Nanobody mutations at a greasy, positively charged face of a (2Fe-2S)-binding protein

The target site poses a mixed chemical problem. Greasy and aromatic side chains offer a surface that water covers poorly, but basic residues stand among them, and a few acidic and polar groups lie at the edges. A binder has to cover the first kind while supplying partners for the second. The target is a (2Fe-2S)-binding protein from unclassified Synechococcales, and the binder is a nanobody. Every structure and every outcome below was computed; none was measured in the laboratory, so whether any of these designs binds is unknown.

Target sequence: MPTIKFVNEDKQVVAADGANLRFKALENGVDIYKLMGKLTNCGGYGQCATCLVEVTEGLENLSPKTAFEERKLKRKPENYRLACQALVNGPVSIKTKPGG
Starting nanobody sequence: QVQLQESGGGLVQAGGSLRLSCAAAGRTSSIAEDGWFRQAPGKEREFVGTMIVFTGNTYYADSVKGRFIISRDNAKNTVYLQMNSLKPEDTAVYYCAADPYDYYSGGSYIYWGQGTQVTVSS

Residues are numbered sequentially along each chain as shown, not by an antibody scheme. In the starting model, binder E33 (CDR1) and D99 (CDR3) formed salt bridges with target R22, and D99 also paired with target K34. Binder I52 and F54 (CDR2) covered target L26, while binder T55 and N57 hydrogen-bonded to target D31. Binder Y101 (CDR3) lay against target F23. In each round, mutations were made to the best design so far, called the parent.

1. Y59F+D99V, in CDR2 and CDR3. Applied to this binder, the pair was predicted to be strongly detrimental to binding the target, and the parent was kept. Y59 had rested on target Y33 and M36, and D99 had held its salt bridges to target R22 and K34. The variant's interface could not be modelled reliably. Valine carries no charge, so loss of the acidic partner for two basic residues is a likely contributor.

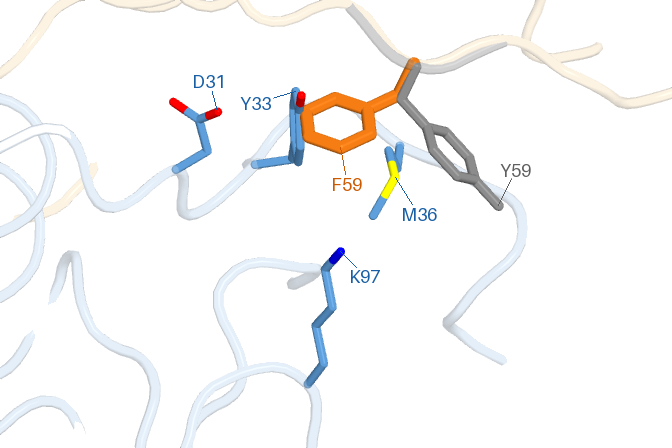
Close-up of Y59F, laid onto the earlier design's pose, with the old side chain gray, the new one orange and target residues D31, Y33, M36 and K97 blue. Dashes in these pictures mark polar contacts in a single prediction; the text follows the consensus of the predictions, so the two can differ.

2. I52L+S108E, in CDR2 and CDR3. In our computational screen, the pair was predicted to strengthen binding, and both mutations were carried forward. L52 kept the neighbours of I52: target L26, D31 and Y33. S108 had only grazed target K34 and Q85, whereas E108 lay against target F68 and its backbone hydrogen-bonded to Q47. The new contacts at 108 may have helped, but the two mutations were not separated.

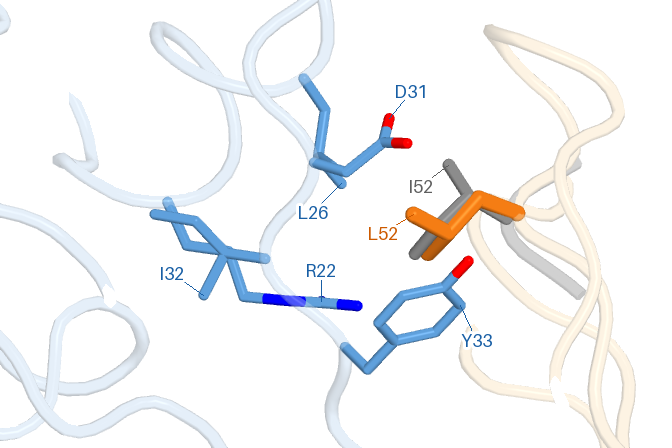
Close-up of I52L with target residues R22, L26, D31, I32 and Y33.

3. L52S+G107D, in CDR2 and CDR3. Modelled in complex with the target, this variant was seemingly a much weaker binder, and the parent stayed. L52 had covered target L26 and Y33, and the backbone of G107 had hydrogen-bonded to target K34. No dependable new contacts were predicted. Serine is small and polar, so it probably covers the greasy surface less well; the share due to G107D is unknown.

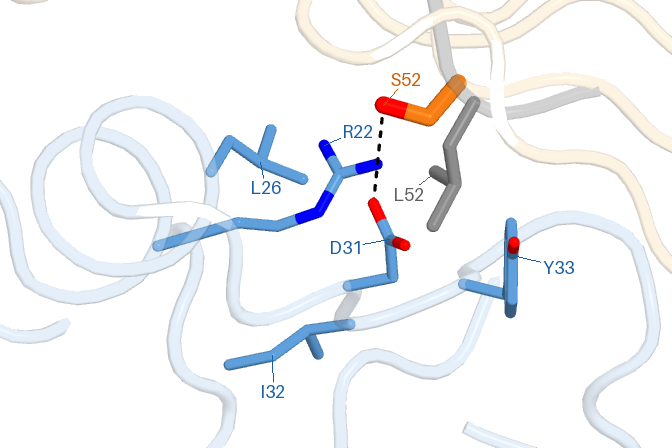
Close-up of L52S with target residues R22, L26, D31, I32 and Y33.

4. L52I+Y101G+E108S, one mutation in CDR2 and two in CDR3. If these are applied to the binder, binding is predicted to go down sharply; none was kept. Y101 had rested on target F23 and hydrogen-bonded to target E27, and E108 had touched F68. The variant's own contacts were too uncertain to read. Glycine has no side chain with which to replace those of Y101, a plausible reason for the drop.

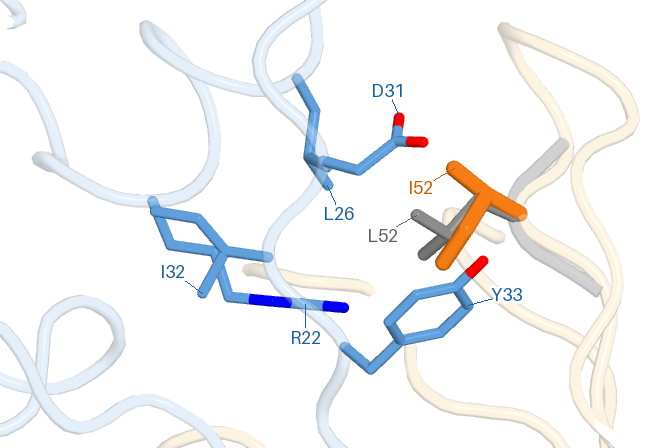
Close-up of L52I, laid onto the earlier design's pose, with target residues R22, L26, D31, I32 and Y33.

5. D99K+Y101E+Y109F, all in CDR3. Once these mutations were made, the predicted interaction with the target was severely undermined, and the parent was retained. D99 had paired with target R22 and K34, Y101 had lain against F23, and Y109 had only brushed K34. The replacements had no settled placement. Lysine at 99 would bring positive charge towards two positive residues, which probably counted against the variant, though three changes were made at once.

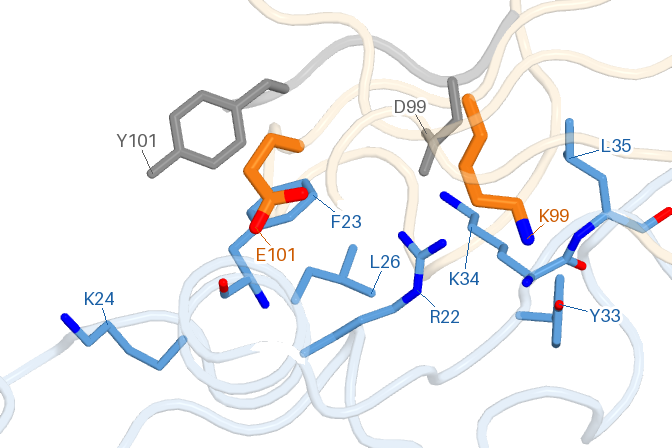
Close-up of D99K and Y101E, laid onto the earlier design's pose, with target residues R22, F23, K24, L26, Y33, K34 and L35.

6. D102L+G106T, both in CDR3. The variant vs. the parent: predicted to be far weaker, so neither mutation was adopted. D102 had made only slight contact with target F23, while the backbone of G106 had hydrogen-bonded to target Q85. How the new residues would sit was not resolved. These modest contacts do not account for so large a predicted loss, and the cause remains open.

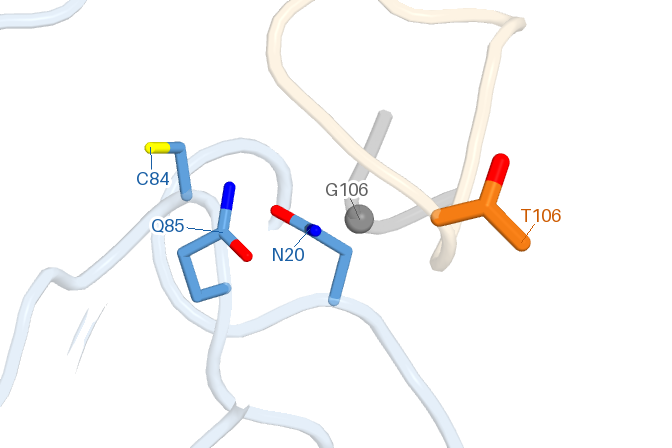
Close-up of G106T, laid onto the earlier design's pose, with target residues N20, C84 and Q85.

7. E33D+S105D, in CDR1 and CDR3. Applied to this binder, the pair was predicted to be highly detrimental to binding the target, and the parent stood. E33 had formed a salt bridge with target R22, hydrogen-bonded to the backbone of K34 and L35, and touched Y33. S105 had lightly met N20, F23 and C84. The new contacts were unclear. Aspartate keeps the charge but is shorter, so it may not serve all of E33's partners; S105D could also have contributed.

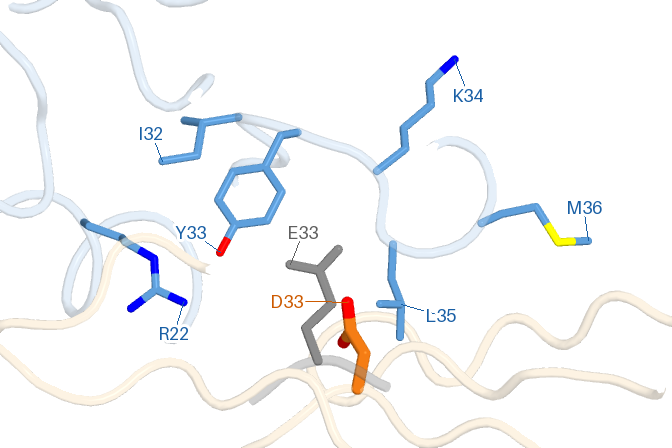
Close-up of E33D with target residues R22, I32, Y33, K34, L35 and M36.

8. L52I+Y101G, in CDR2 and CDR3. In our computational screen, the pair was predicted to weaken binding greatly, and the parent was unchanged. E108 was left in place here, so its loss was not needed for the drop in round 4. Once more, no firm contacts could be assigned to the new residues. Isoleucine had occupied position 52 in the starting design with the same neighbours as leucine, so suspicion falls more on Y101G and the lost cover over target F23.

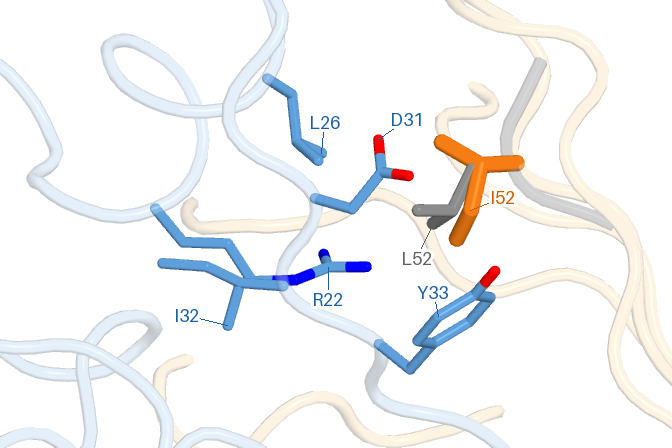
Close-up of L52I, laid onto the earlier design's pose, with target residues R22, L26, D31, I32 and Y33.

9. Y59V+E108F, in CDR2 and CDR3. Modelled in complex with the target, this variant was seemingly no different as a binder, and the parent was retained. V59 still rested on target Y33 and M36, as Y59 had. F108 gave up F68 and the backbone hydrogen bond to Q47, and lay against Q85 instead. Y103 gained a hydrogen bond to E27, while G106 lost its backbone bond to Q85. These exchanges may roughly cancel.

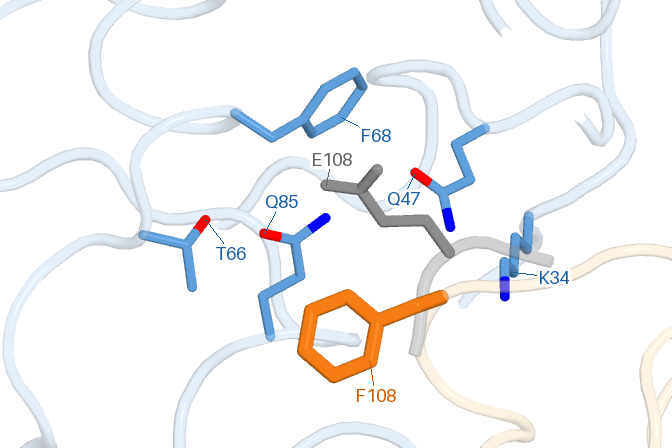
Close-up of E108F with target residues K34, Q47, T66, F68 and Q85.

10. E33L+Y103F, in CDR1 and CDR3. If this pair is applied to the binder, binding is predicted to go down by a wide margin; the parent was kept. E33 had bridged to target R22 and bonded to the backbone of K34 and L35. Y103 had touched K24 and shared a backbone-to-backbone hydrogen bond with N20. The variant's contacts could not be trusted. Leucine cannot form a salt bridge, which probably matters at 33.

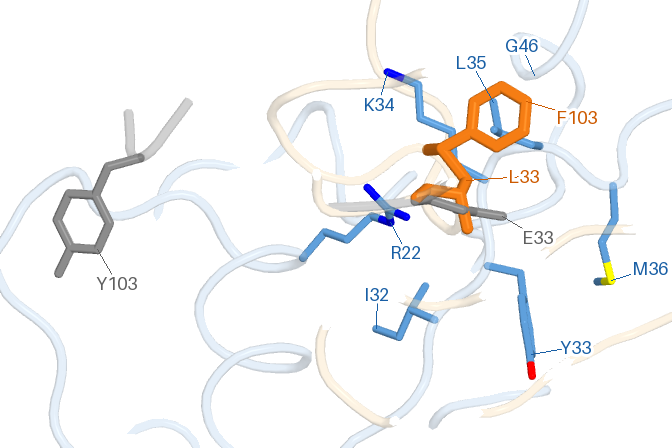
Close-up of E33L and Y103F, laid onto the earlier design's pose, with target residues R22, I32, Y33, K34, L35, M36 and G46.

11. G35D+L52P, in CDR1 and CDR2. Once these mutations were made, the predicted interaction with the target was badly undermined, and neither was taken up. G35 had made marginal contact with target L35, and L52 had covered L26 and Y33. The model left the new arrangement undefined. Aspartate would place a charge near a greasy leucine, and proline is rigid; either could have hurt, and this round cannot separate them.

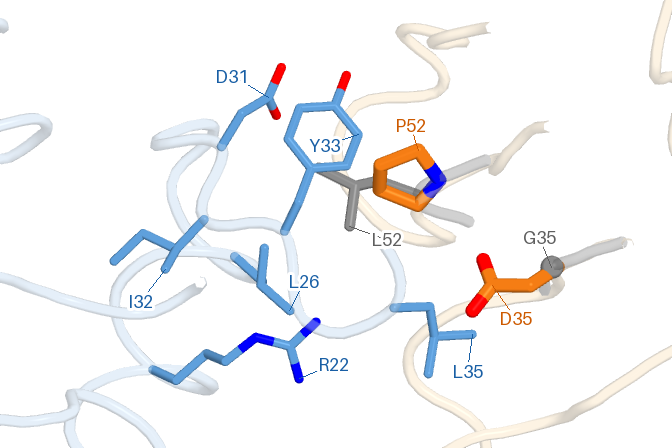
Close-up of G35D and L52P, laid onto the earlier design's pose, with target residues R22, L26, D31, I32, Y33 and L35.

12. T55S+Y101L+G106K, one mutation in CDR2 and two in CDR3. The variant vs. the parent: predicted to be stronger, and all three mutations were carried forward. S55 lost the hydrogen bond T55 had made to target D31. L101 stayed on F23 and also met R22, but gave up the hydrogen bond to E27. K106 reached T66, Q85 and L87, replacing a backbone bond to Q85. The longer side chain at 106 probably added useful contact, though its share was not isolated.

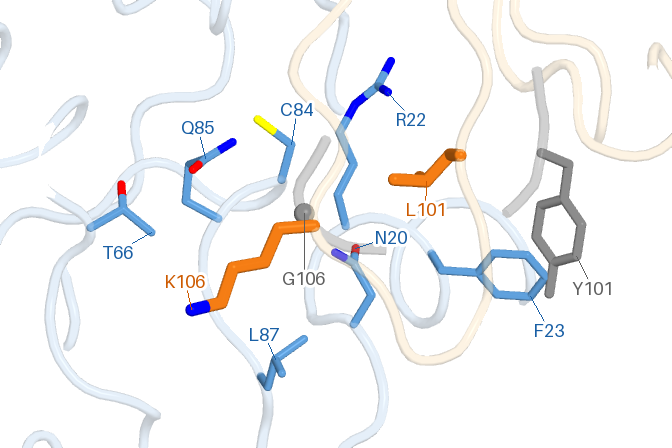
Close-up of Y101L and G106K with target residues N20, R22, F23, T66, C84, Q85 and L87.

13. A32L+P100V, in CDR1 and CDR3. Applied to this binder, the pair was predicted to be beneficial for binding the target, and both mutations joined the parent. A32 had skimmed target R22 and L26; L32 settled against F23 and L26. Position 100 had no lasting contact before or after. E108 gained a salt bridge with R22, while Y103 lost its bonds to A16 and N20. The larger greasy side chain at 32 suits its neighbours and probably helped.

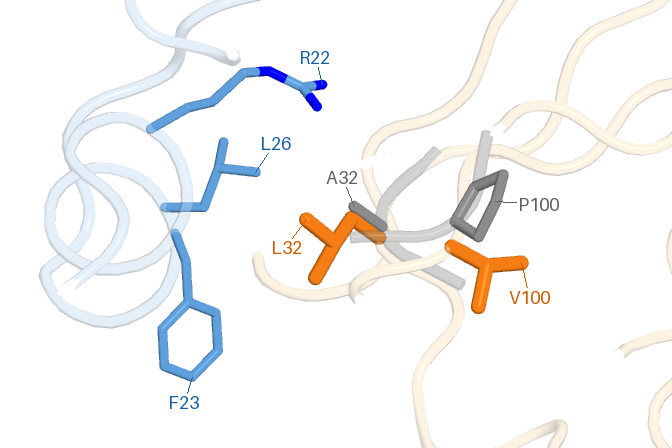
Close-up of A32L and P100V with target residues R22, F23 and L26.

14. E33V+L101T, in CDR1 and CDR3. In our computational screen, the pair was predicted to weaken binding heavily, and the parent was retained. E33 had kept its salt bridge to target R22 and its hydrogen bonds to the backbone of K34 and L35, while L101 had touched N20 and F23. Nothing reliable could be said of the replacements' contacts. Valine is uncharged and cannot answer R22, a likely factor, with L101T a possible second.

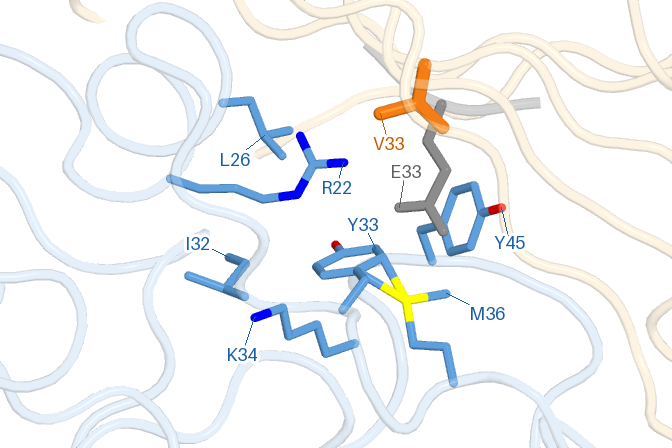
Close-up of E33V with target residues R22, L26, I32, Y33, K34, M36 and Y45.

15. T50I+F54H, both in CDR2. Modelled in complex with the target, this variant was seemingly a much weaker binder, so the parent remained. I50 left target Y33 for L35 and M36. H54 kept L26 and E27 but lost F23. Framework residue F47 also lost L35 and G37, and the backbone of T58 lost its hydrogen bond to Y33. Histidine is more polar than phenylalanine, which may suit this greasy patch less well.

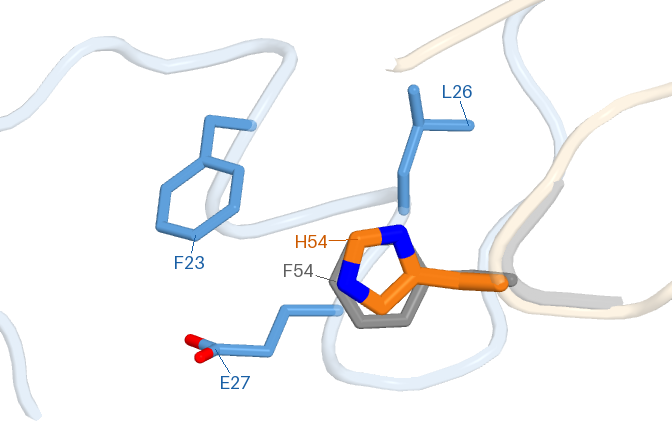
Close-up of F54H with target residues F23, L26 and E27.

16. L52P+Y59T, both in CDR2. If this pair is applied to the binder, binding is predicted to go down steeply; the parent was unchanged. L52 had covered target L26 and Y33, and Y59 had rested on Y33 and M36. The replacements' positions were left unsettled. Threonine is smaller and more polar than tyrosine, so lost greasy cover is a reasonable inference, but the two mutations cannot be told apart.

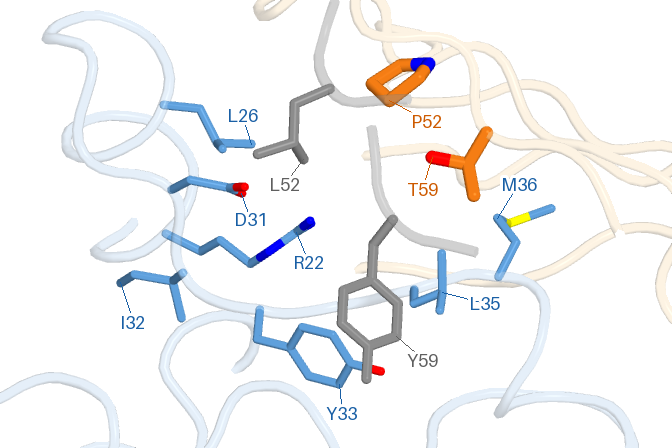
Close-up of L52P and Y59T with target residues R22, L26, D31, I32, Y33, L35 and M36.

17. L101Y+E108S, both in CDR3. Once these mutations were made, the predicted interaction with the target was preserved as in the parent, which was kept. Y101 held the same neighbours as L101, N20 and F23. S108 lost E108's salt bridges to R22 and K34 but hydrogen-bonded to K34. Y103 gained contact with F23, and D99 lost L35. The retained cover at 101 and the new bond at 108 may have offset the lost charge pairs.

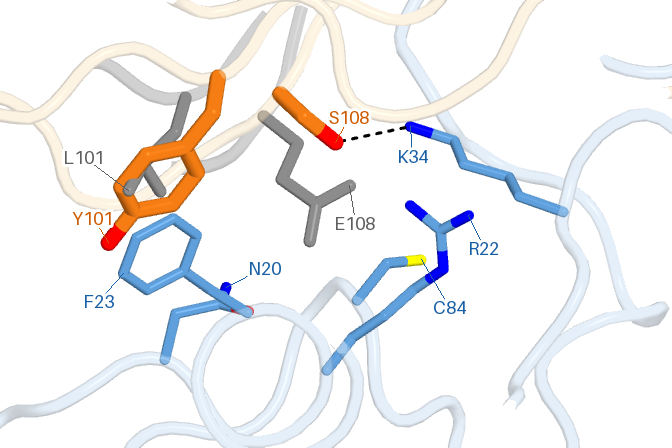
Close-up of L101Y and E108S with target residues N20, R22, F23, K34 and C84.

The best design overall was therefore the parent from round 13, carrying A32L+I52L+T55S+P100V+Y101L+G106K+S108E. It was predicted to be far stronger than the starting nanobody, and its modelled interface was well defined.

Final nanobody sequence: QVQLQESGGGLVQAGGSLRLSCAAAGRTSSILEDGWFRQAPGKEREFVGTMLVFSGNTYYADSVKGRFIISRDNAKNTVYLQMNSLKPEDTAVYYCAADVLDYYSKGEYIYWGQGTQVTVSS

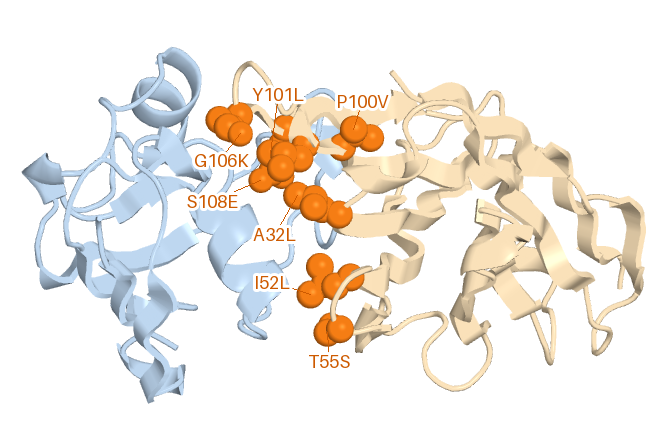
The whole final complex, with the target pale blue, the binder pale orange and the side chains that differ from the start shown as orange spheres.

What this target wants from a binder, as far as the predictions show, is acidic anchors set within greasy cover. They favor glutamate at 33 and aspartate at 99, facing target R22 and K34; every replacement tried at either position came with a large predicted loss, though always alongside another mutation. They favor leucine at 52 over target L26 and Y33, with serine and proline best avoided. Isoleucine is less clear, since its losses came only with Y101G. Position 101 should carry a sizeable side chain against target F23: leucine and tyrosine both served, while glycine, glutamate and threonine appeared only in weakened variants. Leucine at 32 and phenylalanine at 54 extend that cover. Position 59 tolerated valine, so its tyrosine is not strictly required. Lysine at 106 appeared in an improved combination, whereas threonine there did not. Glutamate at 108 adds charge pairing in the final model but looks replaceable. Above all, the predictions advise against removing or reversing the acidic charge at 99, and against trimming the greasy contacts around target L26 and F23.